Researcher: The target is the archaeal 50S ribosomal protein L38e: MPIEIHSKEEFLKIAERATECRVKRLKNVVKLKLRTKKYLYTLKVKPEEADEILRNIKVKVVEV

The starting antibody Fv, numbered sequentially along each chain, is: VH: EVQLVESGGGLVQPGGSLRLSCAASGFTDNYGYFHWVRQAPGKGLEWVASISLSTGTTSYADSVKGRFTISADTSKNTAYLQMNSLRAEDTAVYYCARETLGSSSSSGGRYRDYWGQGTLVTVSS VL: DIQMTQSPSSLSASVGDRVTITCRASQSIYNALAWYQQKPGKAPKLLIYSADVLQSGVPSRFSGSRSGTDFTLTISSLQPEDFATYYCQQLYKFPFTFGQGTKVEIK

Predicted structure:
């Protein structure tokens, strides 16, 4: 089940149990997707916020 | 080879101004951040300012807000720190640092930072 | 602002000793913590990012761990080149505050 989340704080918490992060860069928004055992989580952020978040995660990152 | 070279330090009187430069070479992209970090003689590290290379968004330590301005010229891969209304407590070695993010998630491979050797700013009568 | 309380401020140790340095964050920073080594007259060198991920080229005797808001840098068997000052830094939100540092000296 895909789940949309709305904060950097929740994203970083979920990233602790994720196995992969997928990054889709669109015109004015970046979609960050975390795969966990049970769910896929999606966060939509501005490009500058995406860079801040990606600095602080250790899971595999794939650009799509 | 990746290098960061700071310049512009020196001796200045209280209330004066200096402009520091951080020239980066060996980078092939304009992503990530430049940071300025300072260290007063015999003291610890203090984060001063950051600028996003992708957006130009800036952030400052409270101790320098309103007096210091960070900027970047992405065509020259160079960051600047304009320091106004300098005070004795601003005396420090100023390091620039540049971070980049790789696409790999292998152990130790994704995040990299690079530091210059620092430039000394002395604020004294 | 997030305060980083680092301890001890200094310690004396012998080559071969196990050394432990701690930082406590004043609030949750998740895993957004880096450890740096600095030798006199040199810029800091990144050892560990994201609390426990060893930077490329850093010896495996260095490790990091997290328990809640408490973070630990461990050197499993101290070597002569490890006598330096160590800093933690939180990278969760601006301002990106450092701990005050821990000087590791020869006993």
């Amino acid at each position: 089940m895909p789940i949309e989340i709305h904060s950097k704080e929740e994203f970083l918490k979920i990233a602790e149990r994720a196995t992969e992060c997928r990054v889709k860069r669109l015109k004015n928004v970046v979609k960050l997707k975390l795969r966990t055992k049970k769910y896929l989580y999606t966060l939509k952020v501005k490009p500058e916020e995406a860079d801040e978040i990606l600095r602080n995660i250790k899971v595999k990152v794939v650009e799509v | 080879e990746v290098q960061l070279v700071e310049s512009g330090g020196g001796l200045v009187q209280p209330g004066g101004s200096l402009r520091l430069s951080c020239a980066a070479s060996g980078f092939t992209d304009n992503y990530g951040y430049f940071h300025w970090v300072r260290q007063a003689p015999g003291k610890g590290l203090e984060w001063v300012a950051s600028i996003s290379l992708s957006t130009g968004t800036t952030s400052y330590a409270d101790s320098v807000k309103g007096r210091f301005t960070i900027s970047a010229d992405t065509s020259k891969n160079t960051a600047y720190l304009q320091m106004n209304s300098l005070r004795a407590e601003d005396t420090a070695v100023y390091y620039c640092a540049r971070e980049t993010l790789g696409s790999s998630s292998s152990s130790g491979g994704r995040y990299r930072d690079y530091w210059g050797q620092g430039t000394l700013v002395t604020v004294s009568s | 602002d997030i305060q980083m309380t680092q301890s001890p401020s200094s310690l004396s140790a012998s080559v071969g000793d196990r050394v432990t340095i701690t930082c406590r964050a004043s609030q949750s920073i998740y895993n957004a913590l880096a450890w740096y080594q600095q030798k006199p007259g040199k810029a800091p060198k990144l050892l560990i990012y994201s609390a426990d991920v060893l930077q490329s080229g850093v010896p495996s005797r260095f490790s990091g761990s997290r328990s809640g808001t408490d973070f630990t840098l461990t050197i499993s068997s101290l070597q002569p080149e490890d006598f330096a000052t160590y800093y933690c830094q939180q990278l969760y939100k601006f301002p990106f505050t450092f701990g005050q540092g821990t000087k590791v000296e020869i006993k």

Modeller: All structures here are predicted, and every statement about binding rests on them rather than on measurement.

Researcher: For the first trial, is the binder weaker or stronger with the heavy-chain mutations H:S54R/H:Y111K?

Modeller: Stronger, by prediction, so this becomes the parent sequence. H:Ser54 in CDR-H2 hydrogen-bonds to target Asp51, whereas the arginine sits near the like-charged target Arg25. In CDR-H3, H:Tyr111 packs against target Arg55, which the lysine only grazes, and H:Leu101 loses target Leu54. These contacts don't explain the gain.

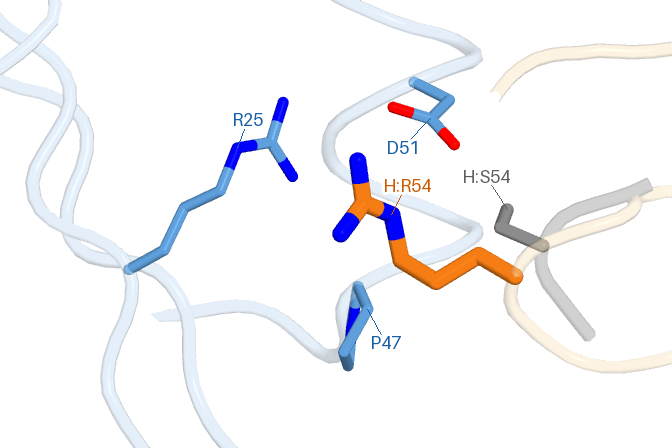
H:S54R beside target Arg25, Pro47 and Asp51, with the old side chain gray, the new one orange and target residues blue. Only one of the repeated predictions is pictured each time, with dashes for its possible hydrogen bonds; some don't hold up in repeat predictions, and the text doesn't count them.

Researcher: True or false: H:Y33N/H:S106D/L:D52Q, which also involves the light chain, changes binding very little.

Modeller: False; predicted binding deteriorates sharply, and the parent stays. In the parent, H:Tyr33 in CDR-H1 rests on target Asp51 and Arg55, H:Ser106 brushes target Lys60, and L:Asp52 in CDR-L2 forms a salt bridge with target Lys58. The variant cannot be placed reliably. Losing the ring or the charge pair could be responsible, but the mutations can't be separated.

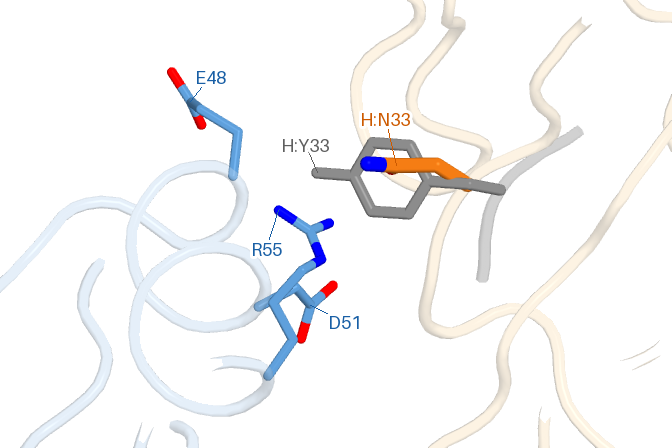
H:Y33N with target Glu48, Asp51 and Arg55.

Researcher: What would you expect from H:L101N/L:D52W/L:F96E?

Modeller: Expect much weaker binding, so these are dropped. H:Leu101 lies against target Asp51 and Arg55, and L:Phe96 in CDR-L3 also covers Arg55. Both become polar, while tryptophan removes the charge that pairs with target Lys58. No convincing arrangement emerges. Arginine's long side chain can pack against nonpolar groups, so stripping those away may be part of the cost.

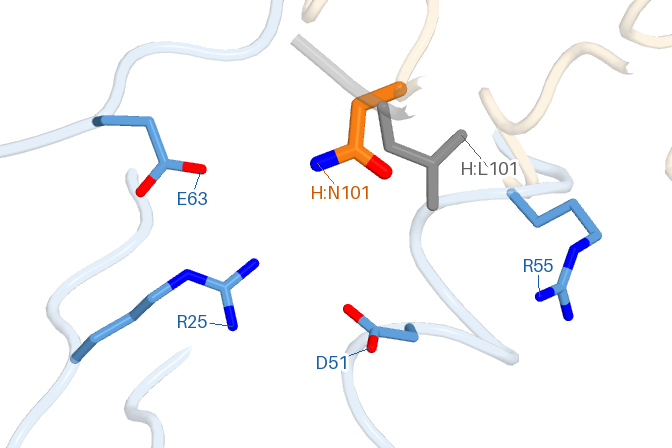
H:L101N laid onto the parent's pose, with target Arg25, Asp51, Arg55 and Glu63.

Researcher: Is H:R110I/L:A32N likely to hurt the interaction?

Modeller: Yes, the prediction is weaker, and the parent stands. Neither arginine nor isoleucine at H:110 holds a steady contact here. L:Ala32 in CDR-L1 packs on target Asn56, as does its replacement, and H:Tyr33 even gains a hydrogen bond to the backbone of target Glu52. The contacts leave the decline unexplained.

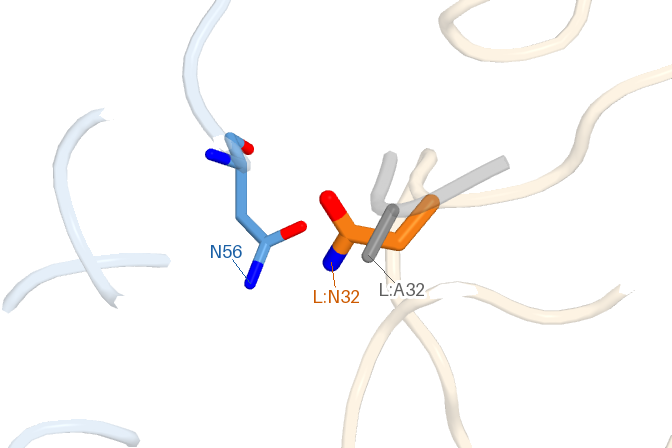
L:A32N with target Asn56.

Researcher: Weaker or stronger with L:Y92S?

Modeller: Much stronger in the prediction, and it becomes the parent sequence. L:Tyr92 in CDR-L3 packs on target Lys8 and Leu12 and hydrogen-bonds to Lys8 and Glu9; serine merely skims target Glu52. But the binder shifts. H:Tyr31 now meets target Glu63, and H:Ser103 makes backbone-to-backbone hydrogen bonds with the target strand at Val61 and Glu63. Some packing on target Lys13, Arg55 and Asn56 is lost. I infer that the bulky ring holds the binder in a poorer position, despite its own contacts.

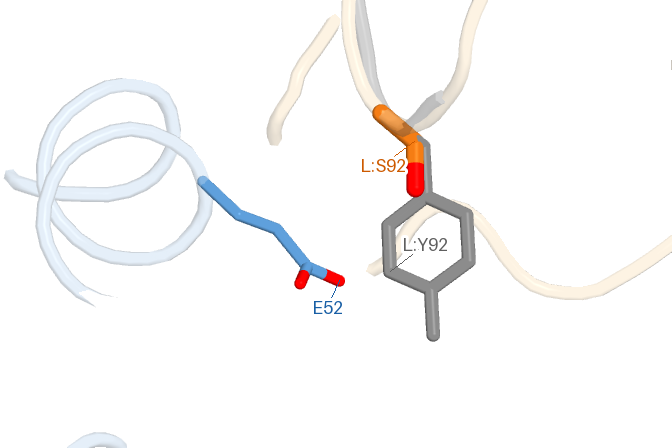
L:Y92S with target Glu52, the old binder laid onto the new pose.

Researcher: True or false: H:R110G/L:D52Q makes little difference.

Modeller: False; modelled binding falls steeply, so neither is kept. H:110 has no stable contact before or after, though glycine could loosen CDR-H3. L:Asp52 packs and pairs with target Lys58, which neutral glutamine hardly reaches. Every variant replacing this aspartate fares badly, suggesting the salt bridge matters, although it never changes alone.

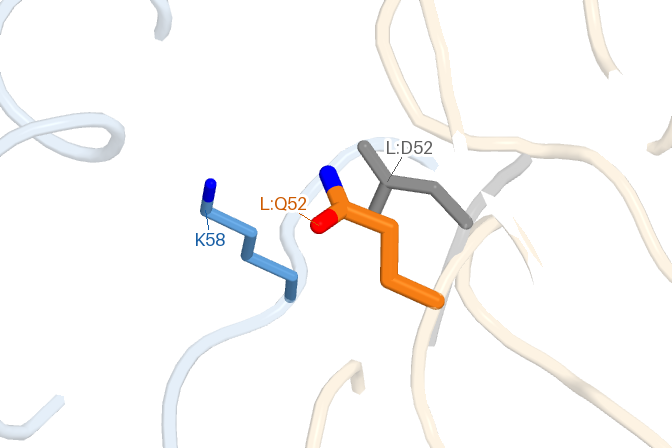
L:D52Q with target Lys58.

Researcher: What should I expect from H:Y33W/L:Y30T?

Modeller: Expect far weaker binding; the parent is unchanged. H:Tyr33 hydrogen-bonds to target Asp51 and packs on it and Arg55. L:Tyr30 in CDR-L1 bonds to the backbone of target Leu12 and lies against Leu12 and Asn56. The variant has no trustworthy placement. Tryptophan, like the earlier asparagine, lacks tyrosine's combination of ring and hydroxyl, but L:Y30T could share the blame.

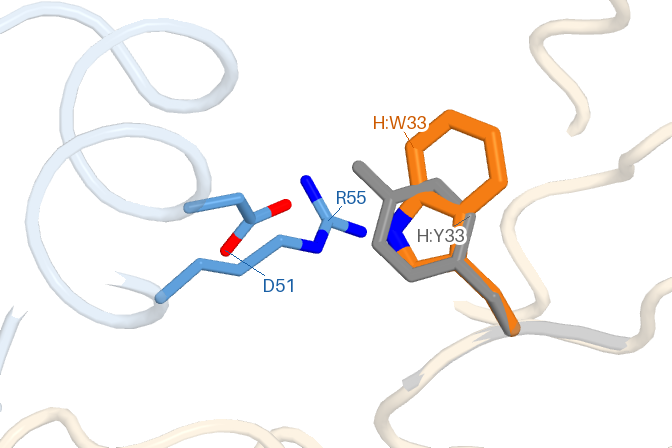
H:Y33W laid onto the parent's pose, with target Asp51 and Arg55.

Researcher: Would H:S52M hurt the interaction?

Modeller: Yes, severely, according to the model, and it is set aside. H:Ser52 in CDR-H2 has no regular partner, whereas methionine reaches target Asp51. The binder moves and L:Ser92 gains a hydrogen bond to target Asn56, but H:Tyr33 and H:Leu101 both lose Asp51. The longer side chain seems to displace better contacts.

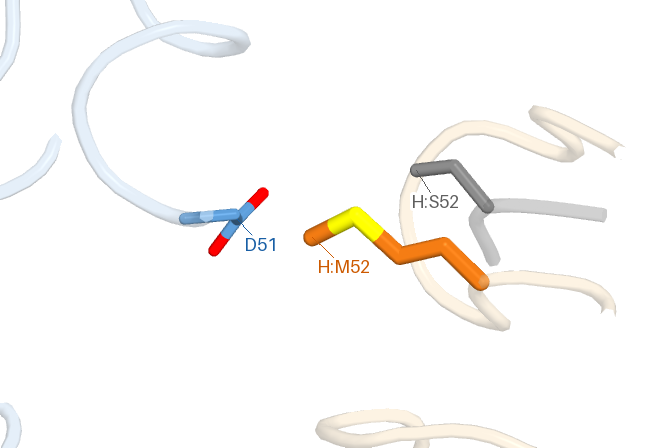
H:S52M with target Asp51.

Researcher: Is the binder weaker or stronger with L:V53F?

Modeller: Much weaker, as predicted, so valine stays. Both side chains at this CDR-L2 position pack on target Lys58. H:Thr57 gains a hydrogen bond to target Glu48 and L:Ala32 meets target Asn56, but L:Ser50 loses its bond to the backbone of target Arg55. Perhaps the ring is too large to let this loop sit closely.

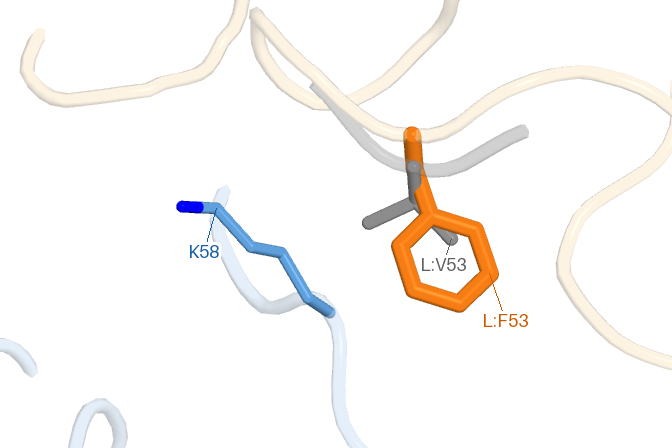
L:V53F with target Lys58.

Researcher: True or false: H:S103H/H:G109E/L:N31D leaves binding much as it is.

Modeller: False; computed binding drops a long way, and the parent remains. H:Ser103 and H:Gly109 both bond backbone-to-backbone with the target strand. Histidine only brushes it, and glutamate has no lasting contact, a reminder that side chains can affect backbone pairing. L:Asn31 packs on and hydrogen-bonds to target Asn56; aspartate instead touches target Lys58 and approaches the like-charged Glu16. Any of these could contribute.

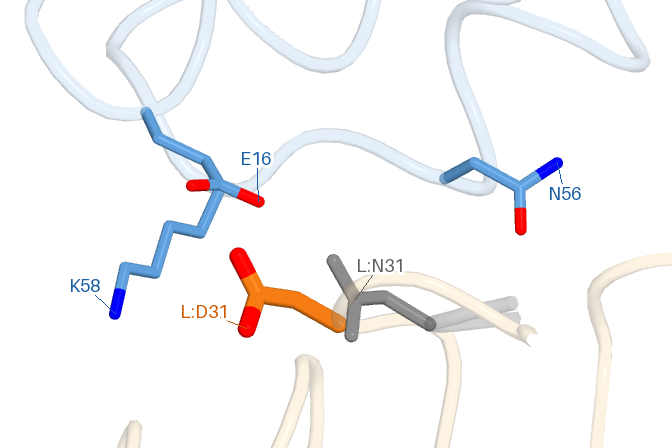
L:N31D with target Glu16, Asn56 and Lys58.

Researcher: What would you expect with H:L101F/L:Y30G?

Modeller: Expect roughly unchanged binding, so the parent is retained. Phenylalanine keeps the leucine's packing on target Asp51 and Arg55 and adds Leu54. Glycine gives up the tyrosine's hold on target Leu12 and scarcely meets Asn56. Elsewhere, CDR-H2 gains target Pro47 and Glu48 while leaving Arg25. Gains and losses may cancel, or both mutations may simply be tolerated.

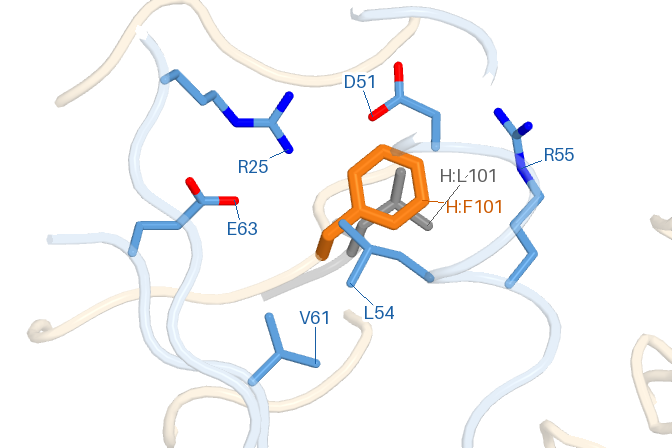
H:L101F with target Arg25, Asp51, Leu54, Arg55, Val61 and Glu63.

Researcher: Is H:S107W likely to harm binding?

Modeller: Yes, the predicted loss is large, and it is not kept. H:Ser107 in CDR-H3 grazes target Lys60, and tryptophan finds no consistent partner. In the light chain, L:Asn31 loses packing on target Asn56, L:Ala32 trades target Arg55 for Asn56, and L:Ser50 loses its bond to the Arg55 backbone. The bulk may disturb the fit indirectly.

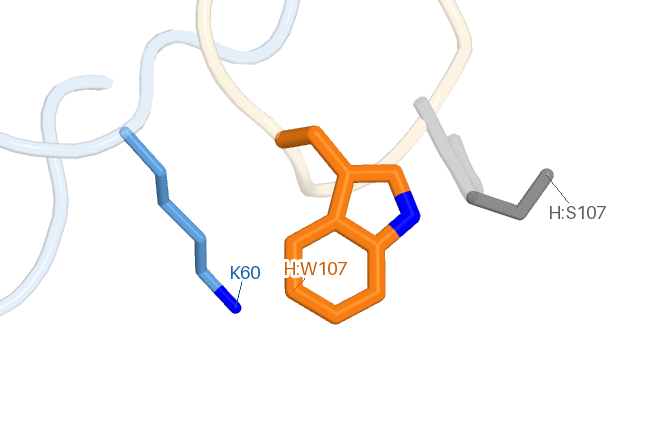
H:S107W with target Lys60, the old binder laid onto the new pose.

Researcher: Weaker or stronger with L:S50Y?

Modeller: Far weaker in the model, so serine stays. L:Ser50 in CDR-L2 hydrogen-bonds to the backbone of target Arg55 and Ile57 and packs on Lys58. Tyrosine bonds to the backbone of target Leu54 instead, lying against Arg55 and Ile57. The binder shifts, with H:Tyr31 and H:Ser103 losing target Glu63 and H:Leu101 losing Asp51. A small residue apparently fits better where the target helix ends.

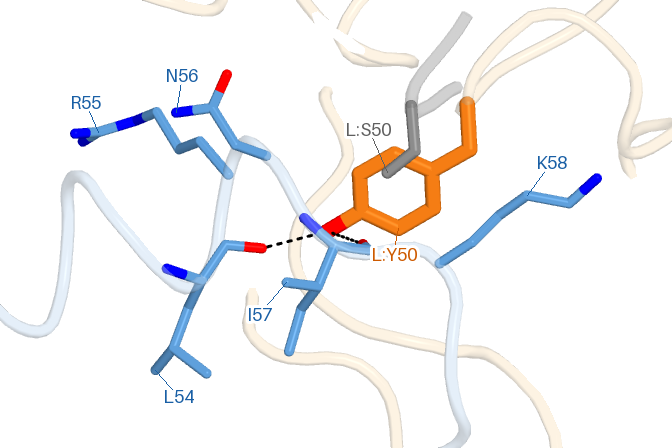
L:S50Y with target Leu54, Arg55, Asn56, Ile57 and Lys58.

Researcher: True or false: H:L101Y changes binding very little.

Modeller: False; predicted binding worsens greatly, and leucine is retained. Tyrosine leaves target Asp51 and Arg55, hydrogen-bonding to Arg25 and Glu63 and packing on Val61 and Glu63. H:Ser103 loses its backbone bond to target Val61. Since phenylalanine is tolerated alongside L:Y30G, I suspect the hydroxyl, rather than size alone, draws the ring out of place.

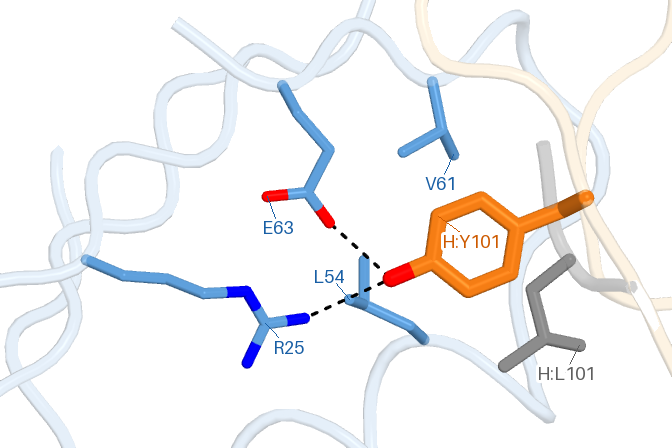
H:L101Y with target Arg25, Leu54, Val61 and Glu63, the old binder laid onto the new pose.

Researcher: What would you expect from H:R54N/H:S105N/H:D113N?

Modeller: Expect stronger binding, probably, and all three carry forward. Asparagine at H:54 still packs on target Arg25 without setting two positive charges together, and H:Thr55 gains target Pro47. In CDR-H3, H:105 only skims target Val62 and H:113 has no steady contact, before or after. Relieved repulsion is plausible but not isolated, and Arg54 itself arrives in an improving pair.

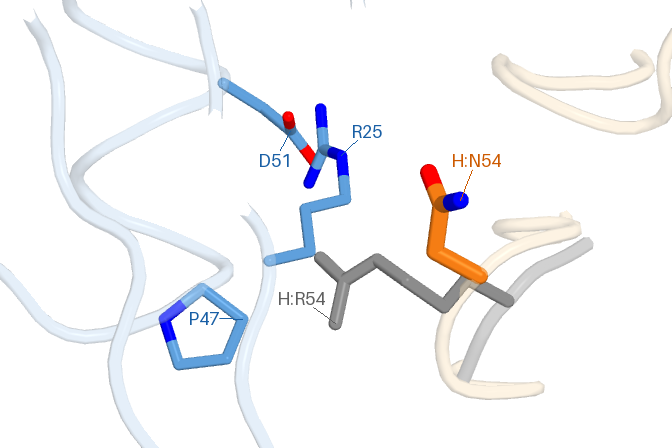
H:R54N with target Arg25, Pro47 and Asp51.

Researcher: Which design is best overall?

Modeller: That one, with a confidently modelled interface and much stronger predicted binding than the start. It carries H:S54N/H:S105N/H:Y111K/H:D113N/L:Y92S: VH: EVQLVESGGGLVQPGGSLRLSCAASGFTDNYGYFHWVRQAPGKGLEWVASISLNTGTTSYADSVKGRFTISADTSKNTAYLQMNSLRAEDTAVYYCARETLGSSNSSGGRKRNYWGQGTLVTVSS VL: DIQMTQSPSSLSASVGDRVTITCRASQSIYNALAWYQQKPGKAPKLLIYSADVLQSGVPSRFSGSRSGTDFTLTISSLQPEDFATYYCQQLSKFPFTFGQGTKVEIK

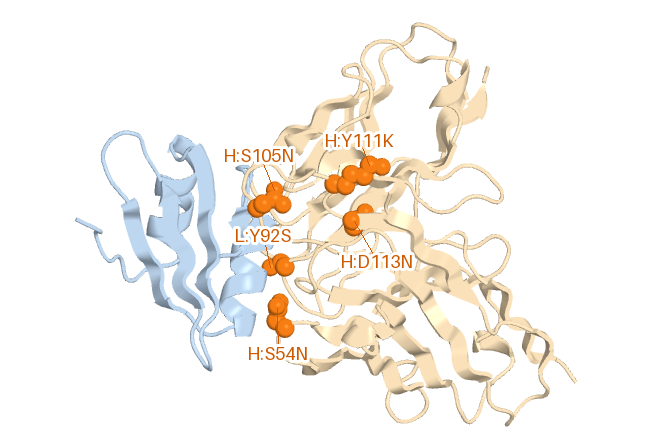
The whole final complex, with the target pale blue, the binder pale orange and side chains that differ from the start as orange spheres.

Researcher: What does this target want from a binder?

Modeller: The predictions favor a close fit around the target helix carrying Asp51 and Arg55. That means tyrosine at H:33, a nonpolar side chain at H:101, phenylalanine at L:96, and H:Glu99 forming a salt bridge with Arg55. Just beyond, L:Asn31 and L:Ala32 hold target Asn56, small L:Ser50 bonds to the target backbone, and acidic L:Asp52 and compact L:Val53 meet target Lys58. On the target strand, they favor backbone pairing through H:Ser103, with H:Tyr31 against Glu63 and, less certainly, a neutral H:54 beside Arg25.

Serine in place of tyrosine at L:92 gives the clearest predicted gain. The changes to avoid are added bulk at H:52, H:107, L:50 or L:53, and tyrosine at H:101. Each costs existing contacts elsewhere, so a new contact is worth judging by what it does to the whole interface.